# Shaping a minibinder against a bacterial exopolyphosphatase

The binder covers a patch of bacterial exopolyphosphatase where arginine-rich loops lie beside a helical surface bearing both hydrophobic and acidic side chains. All structures and binding effects here are inferred by computation; none has been observed.

Target sequence: MPAGIAILYAVFDVLGINHLVYSDGALREGVMYDLLGRFKHEDIRDRSVHALIGRYNADAKQAERVVQTAQKLFNDVASELGLSVEDSDLLRRAAYLHEIGLAISHSGYHRHGAYLLQHSDIAGFSQVDQNHLSHLVAHHRRKLRADAKIDVMKVGGSKLLWLCLLLRLSVLVNHSRSDEMLPAIELKVENAQQWQLSVSGDAKQWPLLVAELHDEQQQFKNWEIELSIQSEQFVN

Starting binder: DDDDDDDDELLRKFFRLFRFVERYGGGSREVLEELAYRLVDEYVDDDDEEEKEELARRLVREYEAAERQ

Here is the predicted structure of the unmutated complex.
Amino acid sequence: MPAGIAILYAVFDVLGINHLVYSDGALREGVMYDLLGRFKHEDIRDRSVHALIGRYNADAKQAERVVQTAQKLFNDVASELGLSVEDSDLLRRAAYLHEIGLAISHSGYHRHGAYLLQHSDIAGFSQVDQNHLSHLVAHHRRKLRADAKIDVMKVGGSKLLWLCLLLRLSVLVNHSRSDEMLPAIELKVENAQQWQLSVSGDAKQWPLLVAELHDEQQQFKNWEIELSIQSEQFVN
Amino acid sequence: DDDDDDDDELLRKFFRLFRFVERYGGGSREVLEELAYRLVDEYVDDDDEEEKEELARRLVREYEAAERQ
């Protein structure tokens, strides 16, 4: 079976295109290539994200580790927090891009990255989308200040605030920058203000993670969310 | 600028985390030095990797002198 024809047929069926008007011009082929790009390769926005990683020489392996954790944590809480697929895509893209500012300098790199995202022309992203990405990257590390909470709430409401916190946790648990054993983690929310992160195994196996999570509890509290940490030797 | 703690507040945070690791995480010197490096890398604006490593080791030594006396 010709795989290319079957894929094209599936794309037309998914998009609800009832007929194809043939033309010998580039317009017909351009439309088909654009549609195939959306379903075969990546959304145009994801291609832009990939290009930015390359442009700023960001660590793609670390970005992927953070993305995998961010998707896991998002899926753990999406239903309870009312988060959508669009929120998932926003978080994933911010996770891919969170280190682009290192190309400028290590000092304040989260602010450098936020600046690049806010002010660059990025194909496929509206200015609103870029502003959301910018805030996610701006707040993925360092102190969570009360004025920053106000700004995040004004830009994207509670959902953007929660995505900021999901990204912070995802970056934190990947500070080792290694594929080697990480504890299994699970995130639960009792409500929007009470979050519980479970970490499998003995806390003595993960002393750096446990210490960093202890610090993060205070950062969550600055944004009026209680984060409890559960493990064999670290309960609440 | 507004994201950063002042130096005294930052030092207190580091020592608090070092104490936490010793209490709950099996705080060998090697673990404390790795934690110190991660904290310096996270919170101290310095582009020189060697200086950050040296600062991390110094912080652990200062912590040990202060907390075990």

Residues numbered above 100 are the target's, and the rest belong to the 69-residue binder. Each mutant is compared with the parent, the best design so far.

## 1. Val44 to Ser

Val44, in the loop after helix 2, grazes Arg142. Would serine tighten or loosen the predicted grip? Tighten it, greatly, and this mutant becomes the parent. The backbone of Ser44 hydrogen-bonds to Arg142, and Asp3 and Asp4 gain contacts with Arg142 and Lys143. Losing valine's branch may let the loop settle closer.

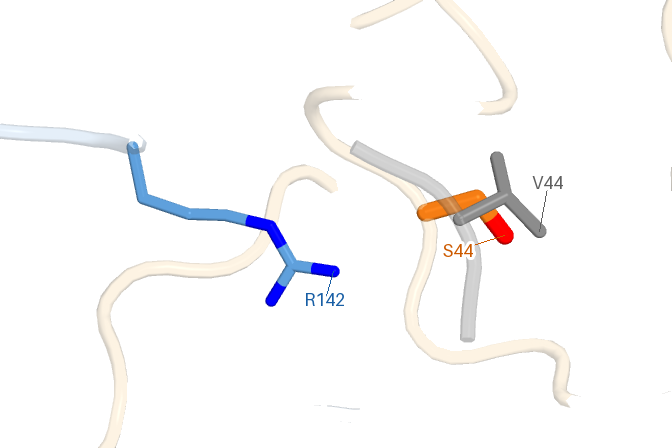
Val44 to Ser near Arg142, with the old side chain gray, the new one orange and target residues blue. Dashes in these pictures mark polar contacts in a single prediction; the text follows the consensus of the predictions, so the two can differ.

## 2. Val31 to Leu, Asp47 to Leu

Val31, in helix 2, rests on Pro207, while loop residue Asp47 hydrogen-bonds to the backbone of His106 and Ser107. Could two leucines give a tighter hold? No, the predicted hold is far looser. The binder cannot be placed reliably. Crowding at Pro207 or the loss of aspartate's hydrogen bonds could be responsible.

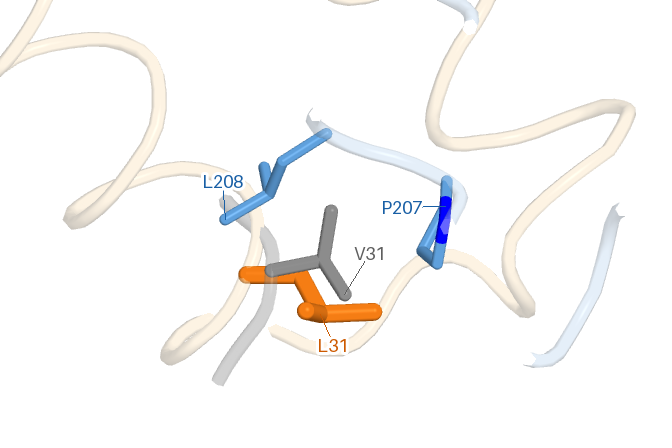
Val31 to Leu, with Pro207 and Leu208.

## 3. Arg16 to Tyr, Ser44 to Asn

Arg16, in helix 1, forms a salt bridge with Asp215, and Ser44 bonds to Arg142. Would these substitutions make the binder better? Probably not; it looks unchanged, so the parent stays. Tyr16 hydrogen-bonds to His214, perhaps offsetting the lost bridge, and Asn44 keeps the backbone bond.

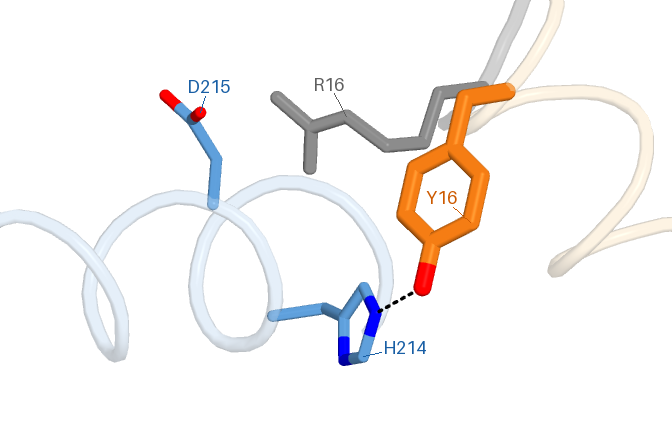
Arg16 to Tyr, with His214 and Asp215.

## 4. Tyr24 to Asp, Ser44 to Asp

Tyr24, in helix 1, lies against Phe234, and Ser44 meets Arg142. With aspartate at both, is predicted binding stronger or weaker? Much weaker. No dependable pose emerges. A charge beside hydrophobic Phe234 is a plausible cause, though position 44 may contribute.

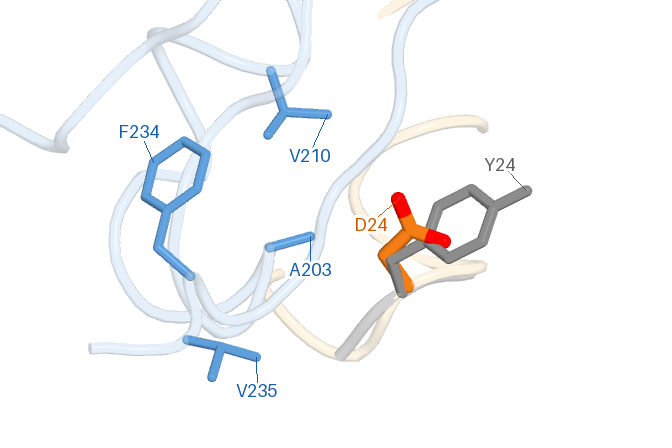
Tyr24 to Asp, with Ala203, Val210, Phe234 and Val235.

## 5. Asp3 to Glu

Asp3, in the N-terminal tail, hydrogen-bonds to His110 and forms salt bridges with Arg111 and Arg142. Any binding penalty from glutamate? Yes, a large predicted one. Glu3 makes no lasting contact, and Asp4 and Asp5 lose salt bridges too. The charge is identical, so this site apparently needs aspartate's shorter reach.

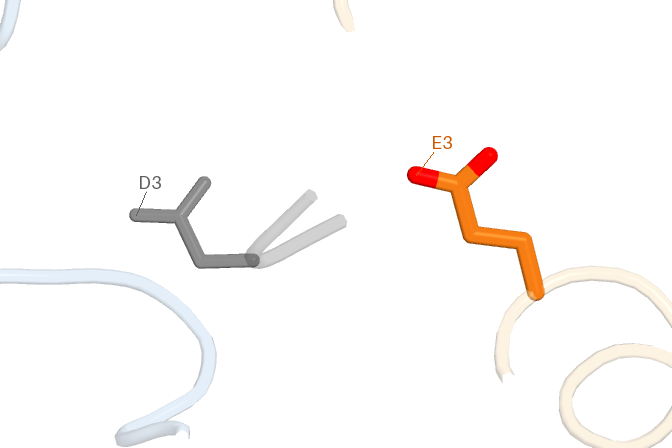
Asp3 to Glu, with the old binder laid onto the new pose and no target residue near enough to draw.

## 6. Arg38 to His, Asp41 to Thr

In helix 2, Arg38 touches His175 and Leu208 and pairs with Glu212, while the backbone of Asp41 bonds to Arg141. What's the computed verdict on histidine and threonine? Unfavorable: weaker binding. His38 offers Glu212 a hydrogen bond in place of the salt bridge, and Thr41 only brushes Arg141. Either loss could matter.

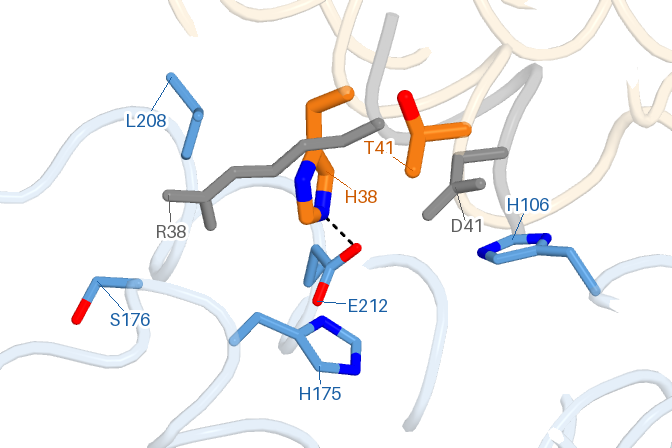
Arg38 to His and Asp41 to Thr, with His106, His175, Ser176, Leu208 and Glu212.

## 7. Asp45 to Tyr

Loop residue Asp45 hydrogen-bonds to Ser107 through both backbone and side chain. Would tyrosine tighten or loosen the modelled grip? Loosen it. Only the backbone bond survives, suggesting that a short acid suits this polar, positively charged corner better than a ring.

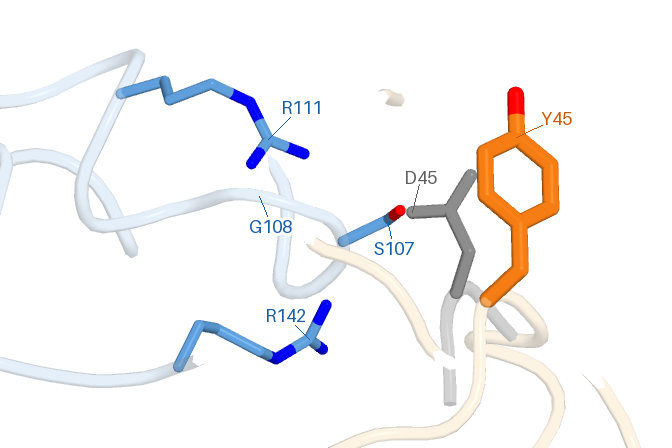
Asp45 to Tyr, with Ser107, Gly108, Arg111 and Arg142.

## 8. Tyr24 to Leu, Glu42 to Met

Tyr24 touches Phe234. Glu42, in helix 2, pairs with Arg141 and hydrogen-bonds to the backbone of Arg142. Could these hydrophobic replacements give a tighter hold? No, a much looser one is predicted. Leu24 contacts Val210 instead, and Met42 keeps its backbone bonds but turns toward His175 and Glu212. Losing glutamate's side-chain bonds probably hurts, although neither substitution is tested alone.

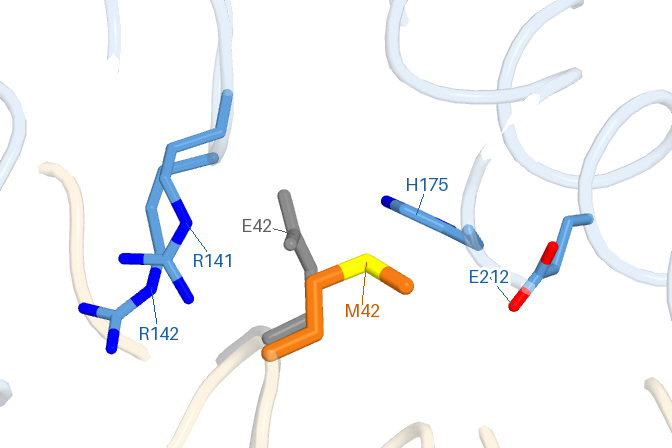
Glu42 to Met, with Arg141, Arg142, His175 and Glu212.

## 9. Asp1 to Trp, Asp46 to Leu

Asp1, at the tail's tip, pairs with Arg145, and loop residue Asp46 skims Ser107. Would these substitutions improve the binder? Probably not; it looks about the same, and the parent is kept. Trp1 lightly touches Arg111 and Arg145, and Leu46 grazes His106. Asp3 loses contacts, so the contacts alone don't explain the even result.

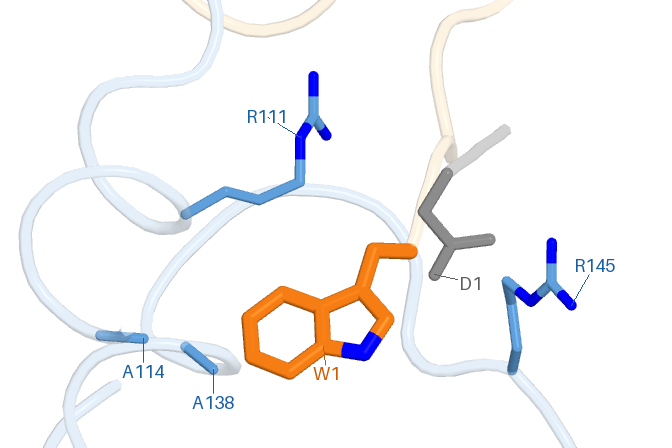
Asp1 to Trp, with Arg111, Ala114, Ala138 and Arg145.

## 10. Lys13 to Leu, Val21 to Leu

In helix 1, Lys13 pairs with Asp215, and Val21 sits against Pro207 and Ala211. Which word fits this mutant's expected binding, stronger or weaker? Weaker, by far. Its placement is uncertain. Leucine cannot balance the charge of Asp215, and it may be too bulky at position 21.

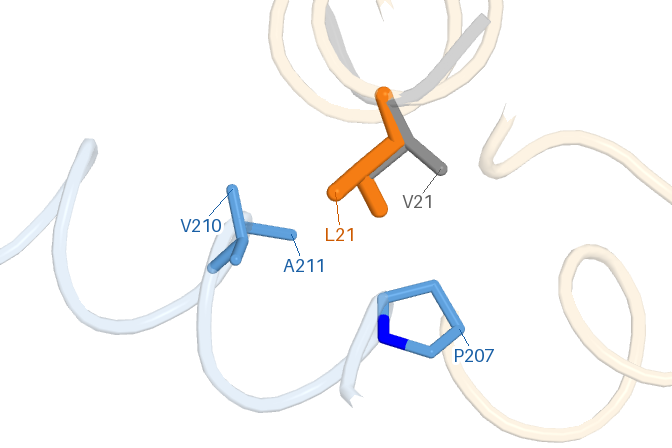
Val21 to Leu, laid onto the parent's pose, with Pro207, Val210 and Ala211.

## 11. Asp5 to Leu, Phe14 to Ala

Tail residue Asp5 forms a salt bridge with Lys143, while Phe14, in helix 1, has no consistent target contact. Any penalty from leucine and alanine? None; the prediction is a bonus, and both carry forward. Leu5 leans on Lys143, possibly along its hydrocarbon stem. Ala14 still makes no contact but might shift the helices: Phe20 regains Ala211. The credit cannot be divided.

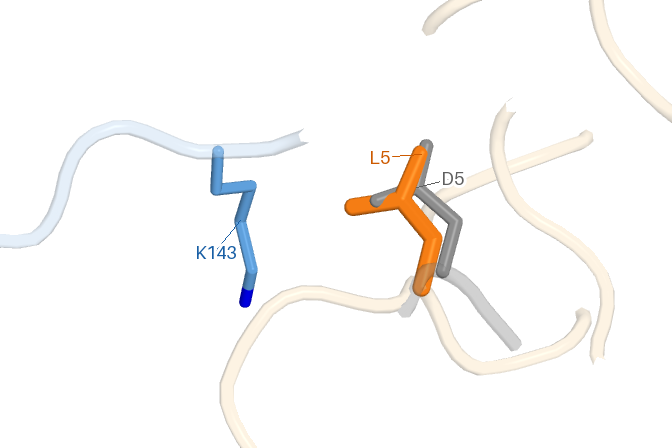
Asp5 to Leu, with Lys143.

## 12. Asp4 to Ala, Tyr24 to Ile

Asp4 bonds to Lys143 through its backbone, and Tyr24 rests on Phe234. What's the modelled verdict on alanine and isoleucine? Favorable: stronger binding, so both join the parent. Ala4 keeps the backbone bond, which needs no acid. Ile24 touches Ala203 and Val210 as well as Phe234, plausibly filling this hydrophobic patch better, though Ala4 may share the credit.

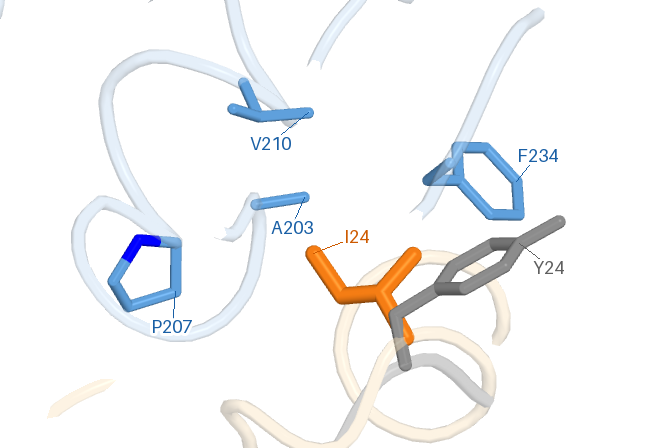
Tyr24 to Ile, with Ala203, Pro207, Val210 and Phe234.

## 13. Asp3 to Phe, Phe20 to Asp

Asp3 engages His110, Arg111, Arg142 and Lys143. Phe20, in helix 1, nestles among Val210, Ala211, His214 and Phe234. Would exchanging their side chains tighten or loosen the predicted grip? Loosen it, severely. Phe3 retains only Arg111, and Asp20 only His214. Both look mismatched: a ring among positive charges and an acid on a hydrophobic surface.

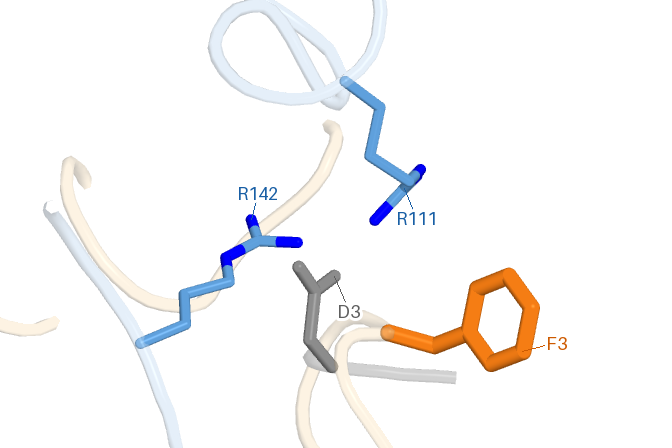
Asp3 to Phe, with Arg111 and Arg142, the old binder laid onto the new pose.

## 14. Asp1 to Thr, Leu5 to Asn

Asp1 now pairs with Arg111 and Arg142, and Leu5 touches Lys143. Could neutral polar residues give a tighter hold? No, the computed hold is looser. Neither keeps a steady contact, and Asp2 and Asp3 lose interactions too, suggesting that the tail's residues support one another.

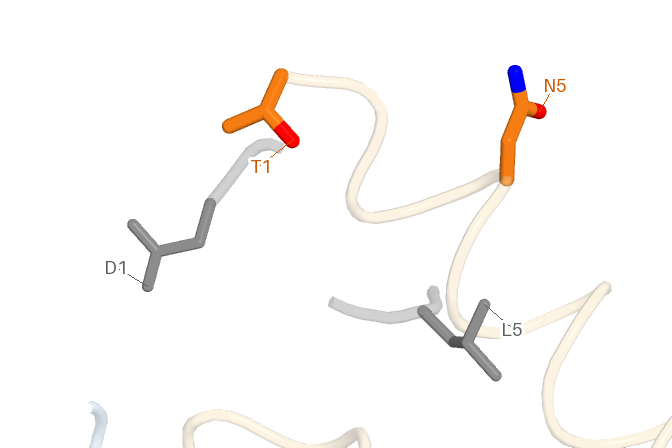
Asp1 to Thr and Leu5 to Asn, with the old binder laid onto the new pose and no target residue near enough to draw.

## 15. Leu35 to Trp, Glu42 to Tyr

Leu35, in helix 2, contacts Leu208 and Ala211, while Glu42 holds Arg141 and Arg142. Would two aromatic rings make the binder better? Probably not; it looks far worse. No trustworthy pose is found. Tryptophan may overfill its space, and tyrosine, like methionine earlier, cannot form the salt bridge.

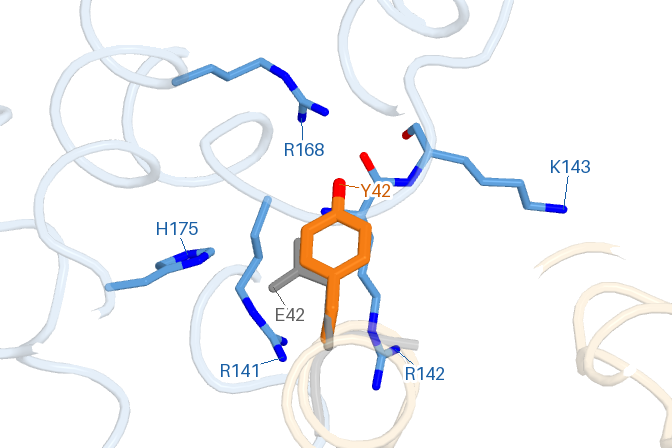
Glu42 to Tyr, laid onto the parent's pose, with Arg141, Arg142, Lys143, Arg168 and His175.

## What this target wants

The best design is mutant 12, which carries Ala4, Leu5, Ala14, Ile24 and Ser44 and is predicted to bind far better than the start.

Final binder: DDDALDDDELLRKAFRLFRFVERIGGGSREVLEELAYRLVDEYSDDDDEEEKEELARRLVREYEAAERQ

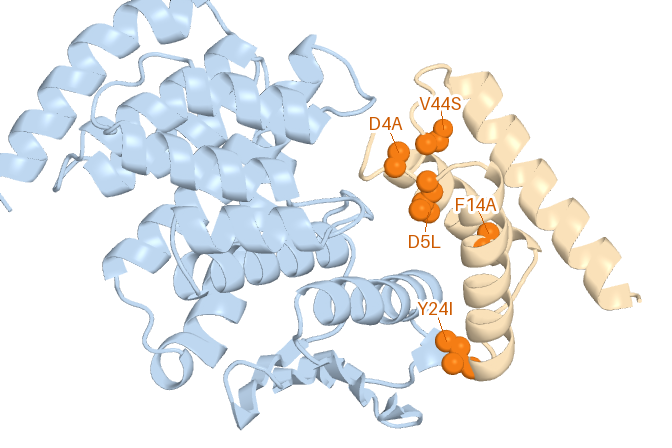
The final complex, with the target pale blue, the binder pale orange and side chains that differ from the start as orange spheres.

Against the target's basic loops, the predictions favor well-placed acids: Asp3 at His110, Arg111 and Arg142, Asp45 at Ser107, and probably Glu42 at Arg141. Position 44 does well with a small, neutral polar residue, while positions 4 and 5 can do without charge.

On the helical surface, they favor hydrophobic Phe20 and Ile24 near Val210 and Phe234, with modestly sized Val21, Val31 and Leu35. Positive Lys13 and Arg38 complement Asp215 and Glu212.

The clearest things to avoid are lengthening Asp3 and placing a ring at position 45. Paired substitutions also warn, less decisively, against acids at 20 or 24, extra bulk at 21, 31 or 35, and removing the charges at 13, 38, 42 or 47.